# A helical minibinder against a fungal RNA polymerase subunit

The starting design is a 68-residue minibinder that lays two helices against a subunit of a fungal DNA-directed RNA polymerase.

Target: MFFLKDLSLNLTLHPSFFGPQMDQYLREKLLSDVEGTCTGQFGYIVCVLDSMNIDVGKGRIIPSTGMAEFEVKYRAVVWKPFKGEVVDAVVTTVNKMGFFADVGPLSVFVSTHLIPSDMKFNPSANPPAYVSPDENIEKGSRVRLKIVGTRTDVNEIYAIGSIKEDYLGPSPM

Starting binder: SVAERLFELVRRYREKRRRFQKEMDEIVANSSGDDPETDRKLLRILRKMRRLHARFIRKLEEELAELQ

In silico complex, binder last:
């Protein structure tokens, strides 16, 4: 799910960027440092909002380096997977244990036990696939899956999914 | 789906942003110091990055409104 979050961090800026454009460099440093990063608490930082005031705190010089340190407050769009959420994913890896699929920045594992029993693993397919009379799941397939479990770490989120319900599995396209 | 379109939009935005950042890094690396031409090149890229971000946020807000 996507959320708006007010966040802060301390940024450092090299003295070569001091001057009349310092605010612009500081903004680009913020985006570079936070966009696409993951925390277990807030999930993935999707983007910093440009329509928001980026509250640039007063800077101080770090004596040992000469760099300026700023407390920067910003608003961001974050994304975090939730148990029970139905999402669209693209399959990346298929093997006899199940398959992996990506939901944006998240990799989701779907075990063979969470694949409909009429879909059989065919290791002789090129690429390897789970197949039924009507459907095929291979690397690059678009699938709709339900998140059945998540585990959060400091800088990572792990997820497991299921396609074992009527509206789940290979999607038209 | 809205989420799928949004993540694709994010991917394209980040790729374009990475290219601008690399261009800025190259300009800084080729600079012999503080000179007006280098400053003008960097400012031009910063303006392009700002416009890119504004367009991306506008499109992202449109996609998020469909989730509401």
């Amino acid at each position: 799910m996507f959320f708006l979050k007010d966040l802060s961090l301390n940024l450092t800026l090299h003295p070569s960027f001091f001057g009349p454009q310092m605010d612009q460099y500081l903004r680009e440093k913020l985006l570079s440092d936070v966009e696409g990063t993951c925390t277990g608490q807030f999930g993935y930082i999707v983007c910093v909002l440009d329509s928001m005031n980026i509250d640039v705190g007063k800077g101080r010089i770090i004596p040992s380096t000469g760099m300026a340190e700023f407390e920067v407050k910003y608003r961001a769009v974050v994304w975090k997977p939730f148990k029970g959420e139905v999402v669209d994913a693209v399959v990346t890896t298929v093997n006899k244990m199940g398959f992996f699929a990506d939901v944006g920045p998240l990799s989701v594992f779907v075990s063979t036990h969470l694949i409909p029993s009429d879909m059989k693993f065919n290791p002789s397919a090129n690429p390897p696939a789970y197949v039924s009379p009507d459907e095929n799941i291979e690397k690059g397939s678009r699938v709709r899956l339900k998140i059945v479990g998540t585990r959060t770490d400091v800088n990572e989120i792990y997820a497991i999914g299921s396609i074992k319900e009527d509206y789940l599995g290979p999607s038209p396209m | 789906s809205v989420a799928e379109r949004l993540f694709e939009l994010v991917r394209r935005y980040r790729e374009k942003r990475r290219r601008f950042q690399k261009e800025m890094d190259e300009i800084v690396a080729n600079s012999s110091g503080d000179d007006p031409e280098t400053d003008r090149k960097l400012l031009r890229i910063l303006r392009k990055m700002r416009r890119l971000h504004a367009r991306f946020i506008r499109k992202l807000e449109e996609e998020l409104a469909e989730l509401q």

Near the binder's ends, Leu6, Phe7, Leu64 and Leu67 gather around target Phe2. Further along, its second helix crosses the strand carrying target Cys47, and both helices meet a target helix bearing Tyr25, Glu28 and Leu31.

All structures and binding effects here come from computation rather than measurement. Each mutant is built on the best design so far, the baseline, and compared with it.

## The target helix and its neighboring loop

Owing to Y13F and L46I, the complex is predicted to weaken greatly. In the baseline, binder Tyr13 hydrogen-bonds to target Glu35, and binder Leu46 rests against target Tyr25 and Glu28. Phenylalanine lacks the donating hydroxyl, and isoleucine branches closer to the backbone. Either could matter, but the mutant has no reliable placement on the target, and both substitutions are dropped.

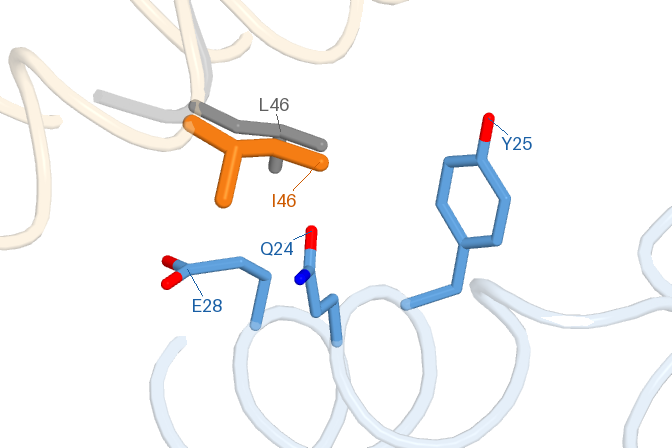
L46I beside target Gln24, Tyr25 and Glu28, with the old side chain gray, the new one orange and target residues blue, as in all close-ups. Here and below, any dashes link polar atoms that lie close in one sampled model; the discussion ignores those that don't recur across predictions.

M24I yields a binder expected to grip the target far less firmly than the baseline. Binder Met24, in the first helix, only grazes target Tyr25, so that contact hardly explains why the model can no longer place the binder. Perhaps a β-branched residue disturbs the helix or its packing. Methionine stays.

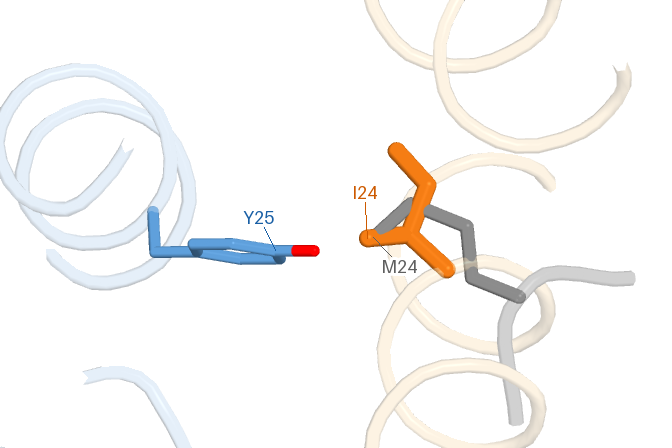
M24I, laid onto the earlier design's pose, near target Tyr25.

## The charged edge and outlying positions

Variant E4R is annotated as affinity-enhancing in the prediction. Binder Glu4, early in the first helix, forms a salt bridge with target Arg142 but lies close to the like-charged target Asp88. Arginine removes that repulsion, yet gives up the bridge and sits near Arg142, another like charge. The contacts therefore leave the gain unclear. E4R enters the baseline.

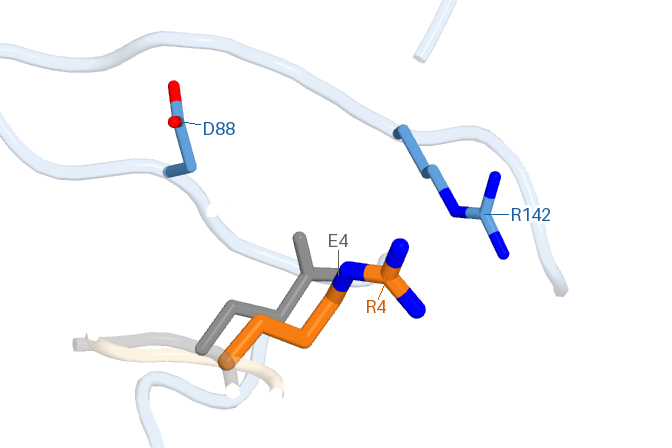
E4R with target Asp88 and Arg142.

For R4A, L46Q, A54R and E61Y together, the model expects binding to fall. Alanine removes the binder charge near target Arg142, and glutamine puts a polar group where binder Leu46 meets target Tyr25. Binder Ala54 and Glu61, on the second helix, have no lasting target contacts to lose. With no dependable pose, we cannot apportion blame, and none is kept.

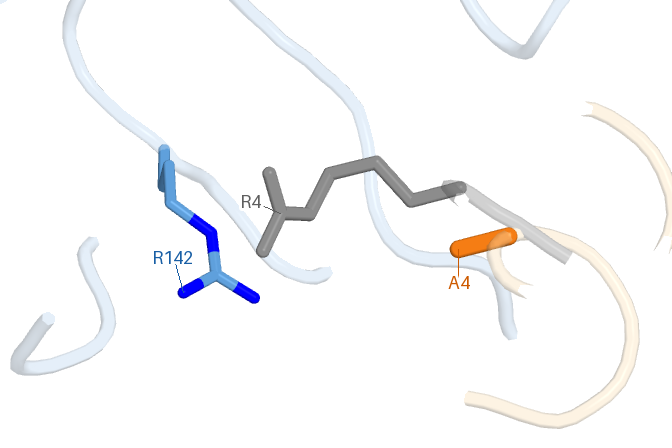
R4A near target Arg142.

Owing to Q21I, the modelled complex weakens sharply. Binder Gln21, in the first helix, has no persistent target partner, and the mutant cannot be placed with confidence, so contacts offer no explanation. As at position 24, isoleucine may suit the helix poorly. Glutamine remains.

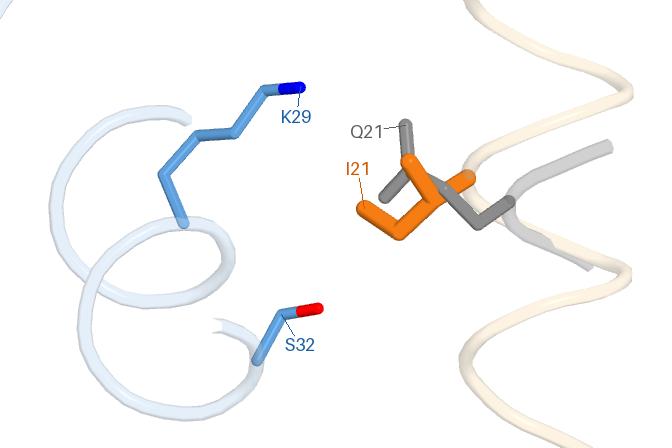
Q21I near target Lys29 and Ser32.

## The hydrophobic patch around target Phe2

F7W yields a binder that, compared with the baseline, is predicted to grip more firmly. Binder Phe7 lies against target Phe2, Trp79, Val103, Gly104 and Pro105. Tryptophan keeps most of these partners, exchanging Val103 for Val46, and its larger ring plausibly covers the patch better. Elsewhere, binder Arg17 gains a salt bridge to target Glu35 and loses its hydrogen bond to the backbone of target Glu28. F7W is carried forward.

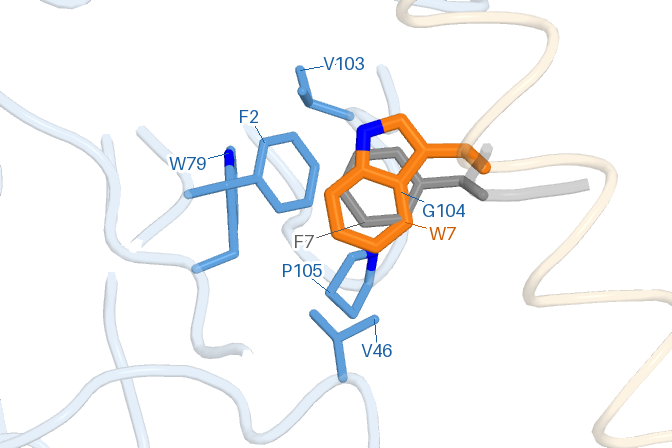
F7W among target Phe2, Val46, Trp79, Val103, Gly104 and Pro105.

Variant V10F is annotated as lowering predicted affinity. Binder Val10, one turn along, sits on target Val46. Phenylalanine also reaches target Phe2, but binder Leu64 loses Phe2 and binder Ile57 loses target Cys47. The ring may crowd out the second helix, so a new contact need not be a net gain. Valine stays.

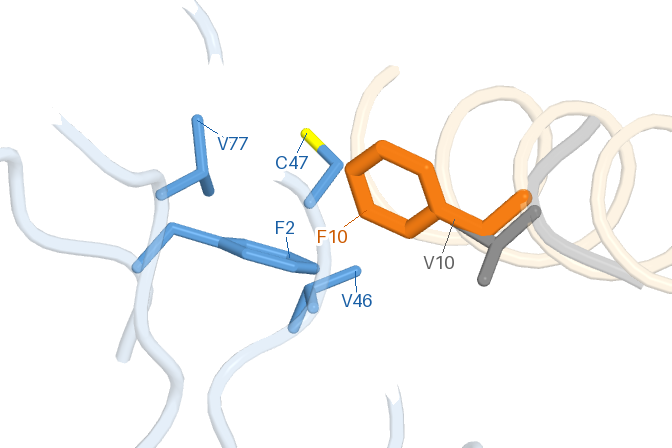
V10F with target Phe2, Val46, Cys47 and Val77.

For W7L, the model expects binding to fall steeply. The binder gives up the ring spanning target Phe2, Val46, Trp79, Gly104 and Pro105, and no trustworthy pose remains. The order tryptophan, phenylalanine, leucine suggests that this site rewards a broad aromatic surface. Trp7 is retained.

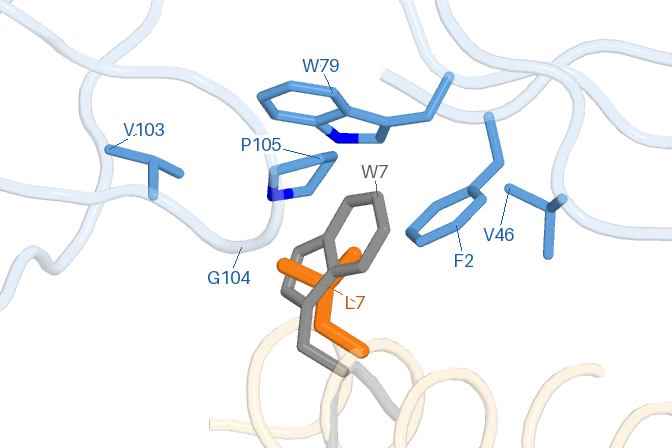
W7L among target Phe2, Val46, Trp79, Val103, Gly104 and Pro105.

## The surface around target Tyr25

Owing to L46M, the complex is predicted to strengthen. Methionine preserves leucine's contacts with target Tyr25 and Glu28 and extends to target Gln24, while binder Leu42 now meets Tyr25 too. A flexible, unbranched, nonpolar chain seems to follow this helical surface well, which is consistent with the earlier mutants containing isoleucine or glutamine here. Met46 joins the baseline.

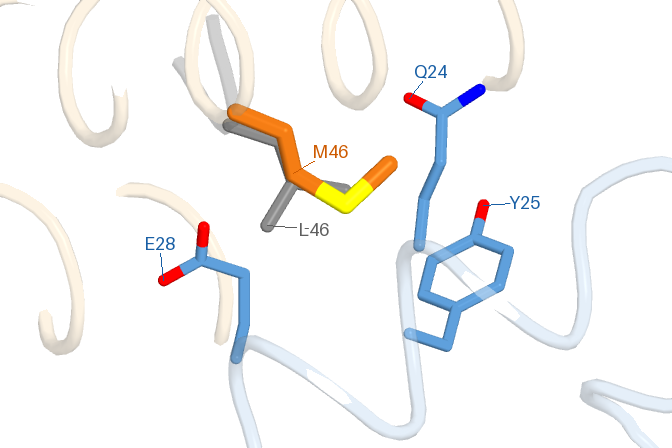
L46M against target Gln24, Tyr25 and Glu28.

D34S yields a binder expected to grip about as firmly as the baseline. Binder Asp34, in the loop between the helices, has no regular target contact, and serine merely brushes target Ser16. A hydrogen bond from binder His53 to target Asp50 disappears at little apparent cost. The baseline is unchanged.

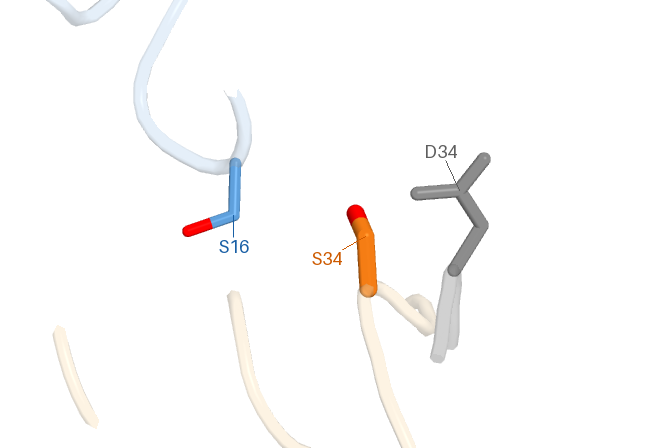
D34S near target Ser16.

Variant L43R is annotated as affinity-preserving by the model. Both leucine and arginine at this second-helix position lean on target Gln21, presumably because arginine's aliphatic stem can stand in for leucine. The bond from binder His53 to target Asp50 again goes missing. Leu43 stays in the baseline.

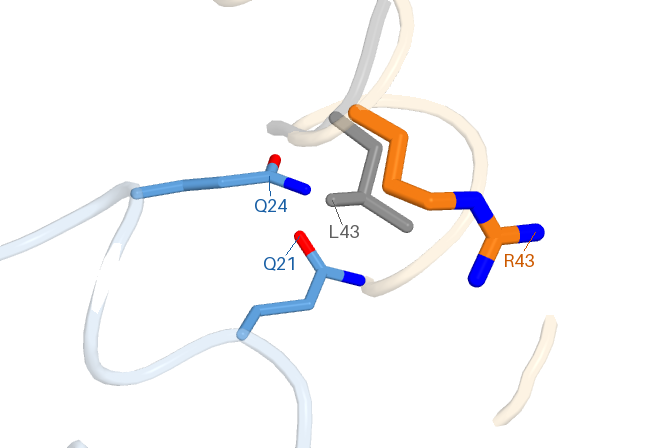
L43R with target Gln21 and Gln24.

## Target Glu35 and the first helix's other partners

For Y13K, the model expects binding to fall markedly. Binder Tyr13 both touches and hydrogen-bonds to target Glu35, whereas lysine forms a salt bridge with it. Meanwhile binder Arg17 loses its own bridge to Glu35, and binder Val10 leaves target Val46. Lysine may simply compete for the carboxylate while shifting the helix. It is not kept.

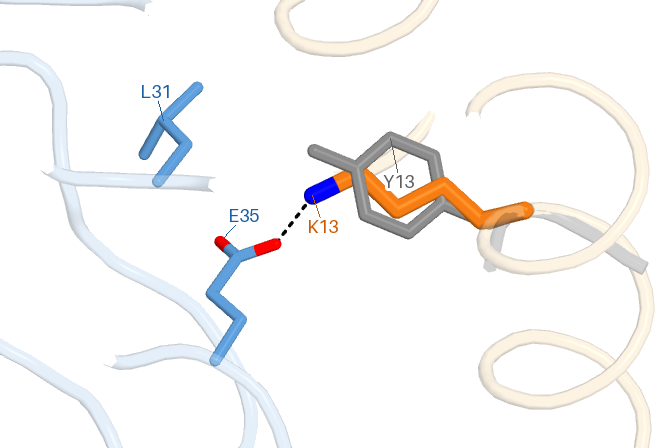
Y13K with target Leu31 and Glu35.

Owing to A3F, Y13N, R18K and L43R together, the modelled complex strengthens. Binder Ala3 has no stable target contact, but Phe3 reaches target Phe2, Trp79 and Val103, as binder Trp7 moves off Phe2 and picks up target Tyr44. Binder Asn13 keeps the hydrogen bond to target Glu35 without tyrosine's packing, so a ring appears dispensable there. Binder position 18 stays out of contact, and Arg43, neutral on its own, still meets target Gln21.

The added aromatic packing is an attractive explanation, but no mutant isolates it. All four substitutions go forward.

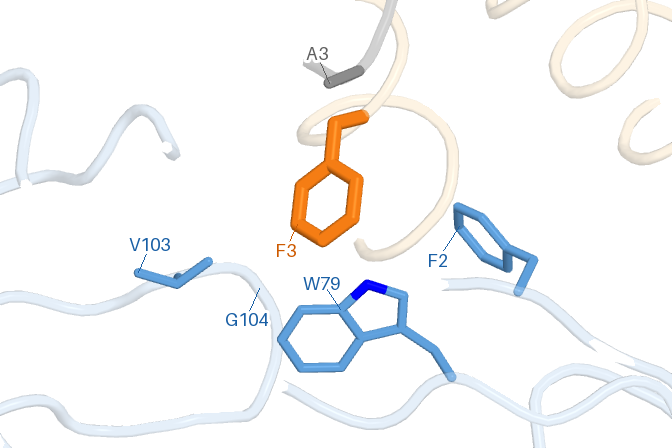
A3F with target Phe2, Trp79, Val103 and Gly104.

R17F with L60V yields a binder predicted to grip more firmly than the baseline. Binder Phe17 surrenders arginine's salt bridge and backbone hydrogen bond to target Glu28 but still lies on target Leu31 and Ser32. On the second helix, binder Val60 only skims target Val46 and Cys47, where leucine made fuller contact. Binder Gln21 gains target Tyr25, and binder His53 gains target Glu35. The helices may be settling into a better fit, though neither substitution can be credited alone. Both are adopted.

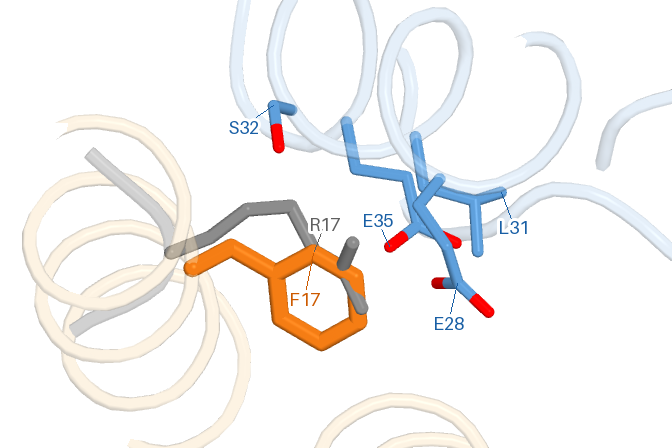
R17F with target Glu28, Leu31, Ser32 and Glu35.

## Contacts from both binder helices

Variant L6Q with L64Y is annotated as strongly affinity-lowering in the prediction. Binder Leu6 and Leu64 flank target Phe2 from opposite helices. Glutamine brings polarity to this oily cluster, and tyrosine brings bulk and a hydroxyl. Either might disrupt it, and the model finds no convincing pose. Both leucines stay.

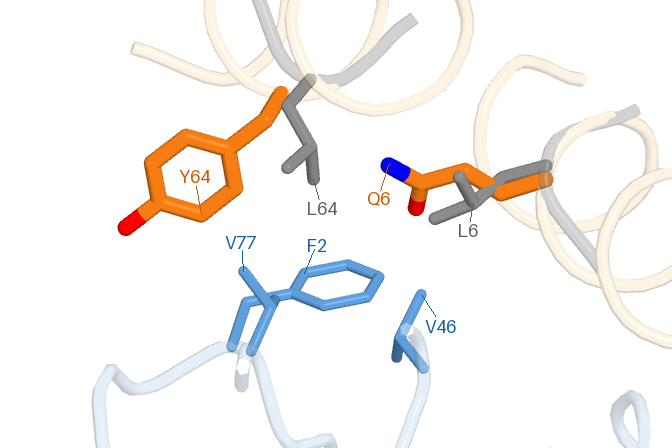
L64Y and L6Q with target Phe2, Val46 and Val77.

For R14S, F17Y, L42Y and L64I together, the model expects binding to fall. Binder Arg14 hydrogen-bonds to the backbone of target Ser32 and Glu35 and rests on target Gly36; serine keeps only the Glu35 bond. Binder Tyr17 adds a hydrogen bond to target Glu28, binder Tyr42 extends from target Phe17 to Gln21 and Tyr25, and binder Ile64 still touches target Phe2.

However, binder Met46 loses its packing on target Glu28, and binder His53 its packing on target Glu35. These losses and the shorter reach of serine may outweigh the additions, but the effects cannot be separated. None is kept.

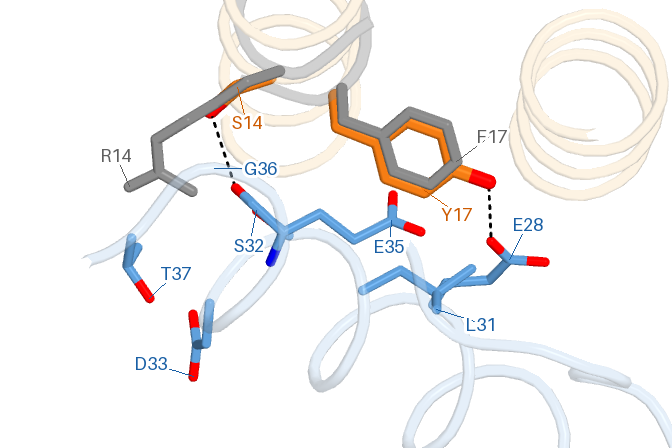
F17Y and R14S with target Glu28, Leu31, Ser32, Asp33, Glu35, Gly36 and Thr37.

## What this target wants

The best design carries A3F, E4R, F7W, Y13N, R17F, R18K, L43R, L46M and L60V. It has a confidently modelled interface and is predicted to bind far better than the starting design.

Final binder: SVFRRLWELVRRNREKFKRFQKEMDEIVANSSGDDPETDRKLRRIMRKMRRLHARFIRKVEEELAELQ

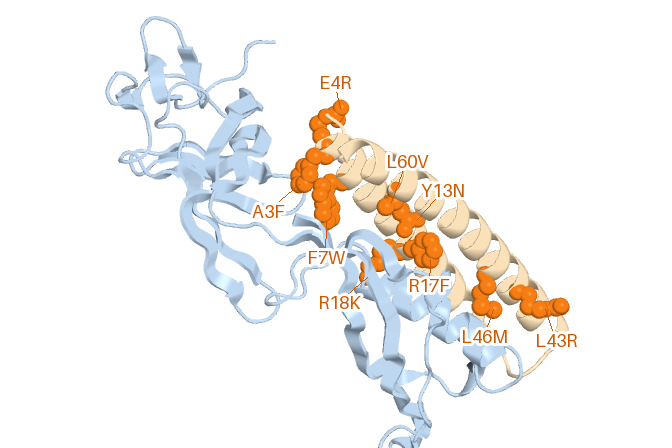
The whole final complex, with the target pale blue, the binder pale orange and side chains that differ from the start as orange spheres.

The predictions favor aromatic coverage of the patch around target Phe2 and Trp79. Tryptophan at binder position 7 has the clearest support, accompanied by Phe3, a compact Val10 and leucines at 6, 64 and 67. Nearby, binder Phe56 and Ile57 cover target Cys47, and position 4 does better with arginine than glutamate.

Along the target helix, they favor flexible methionines at binder positions 24 and 46 against target Tyr25. The best design also lays binder Phe17 on target Leu31 and Ser32, offers target Glu35 hydrogen bonds from binder Asn13 and His53, and reaches the target backbone with binder Arg14, although these choices are never tested singly. Binder positions 34 and 43 tolerate the changes tried.

The predictions argue against leucine at binder position 7, a bulky ring at 10, lysine at 13, and isoleucine at 21 or 24. More tentatively, they discourage polar groups in the leucine cluster around target Phe2.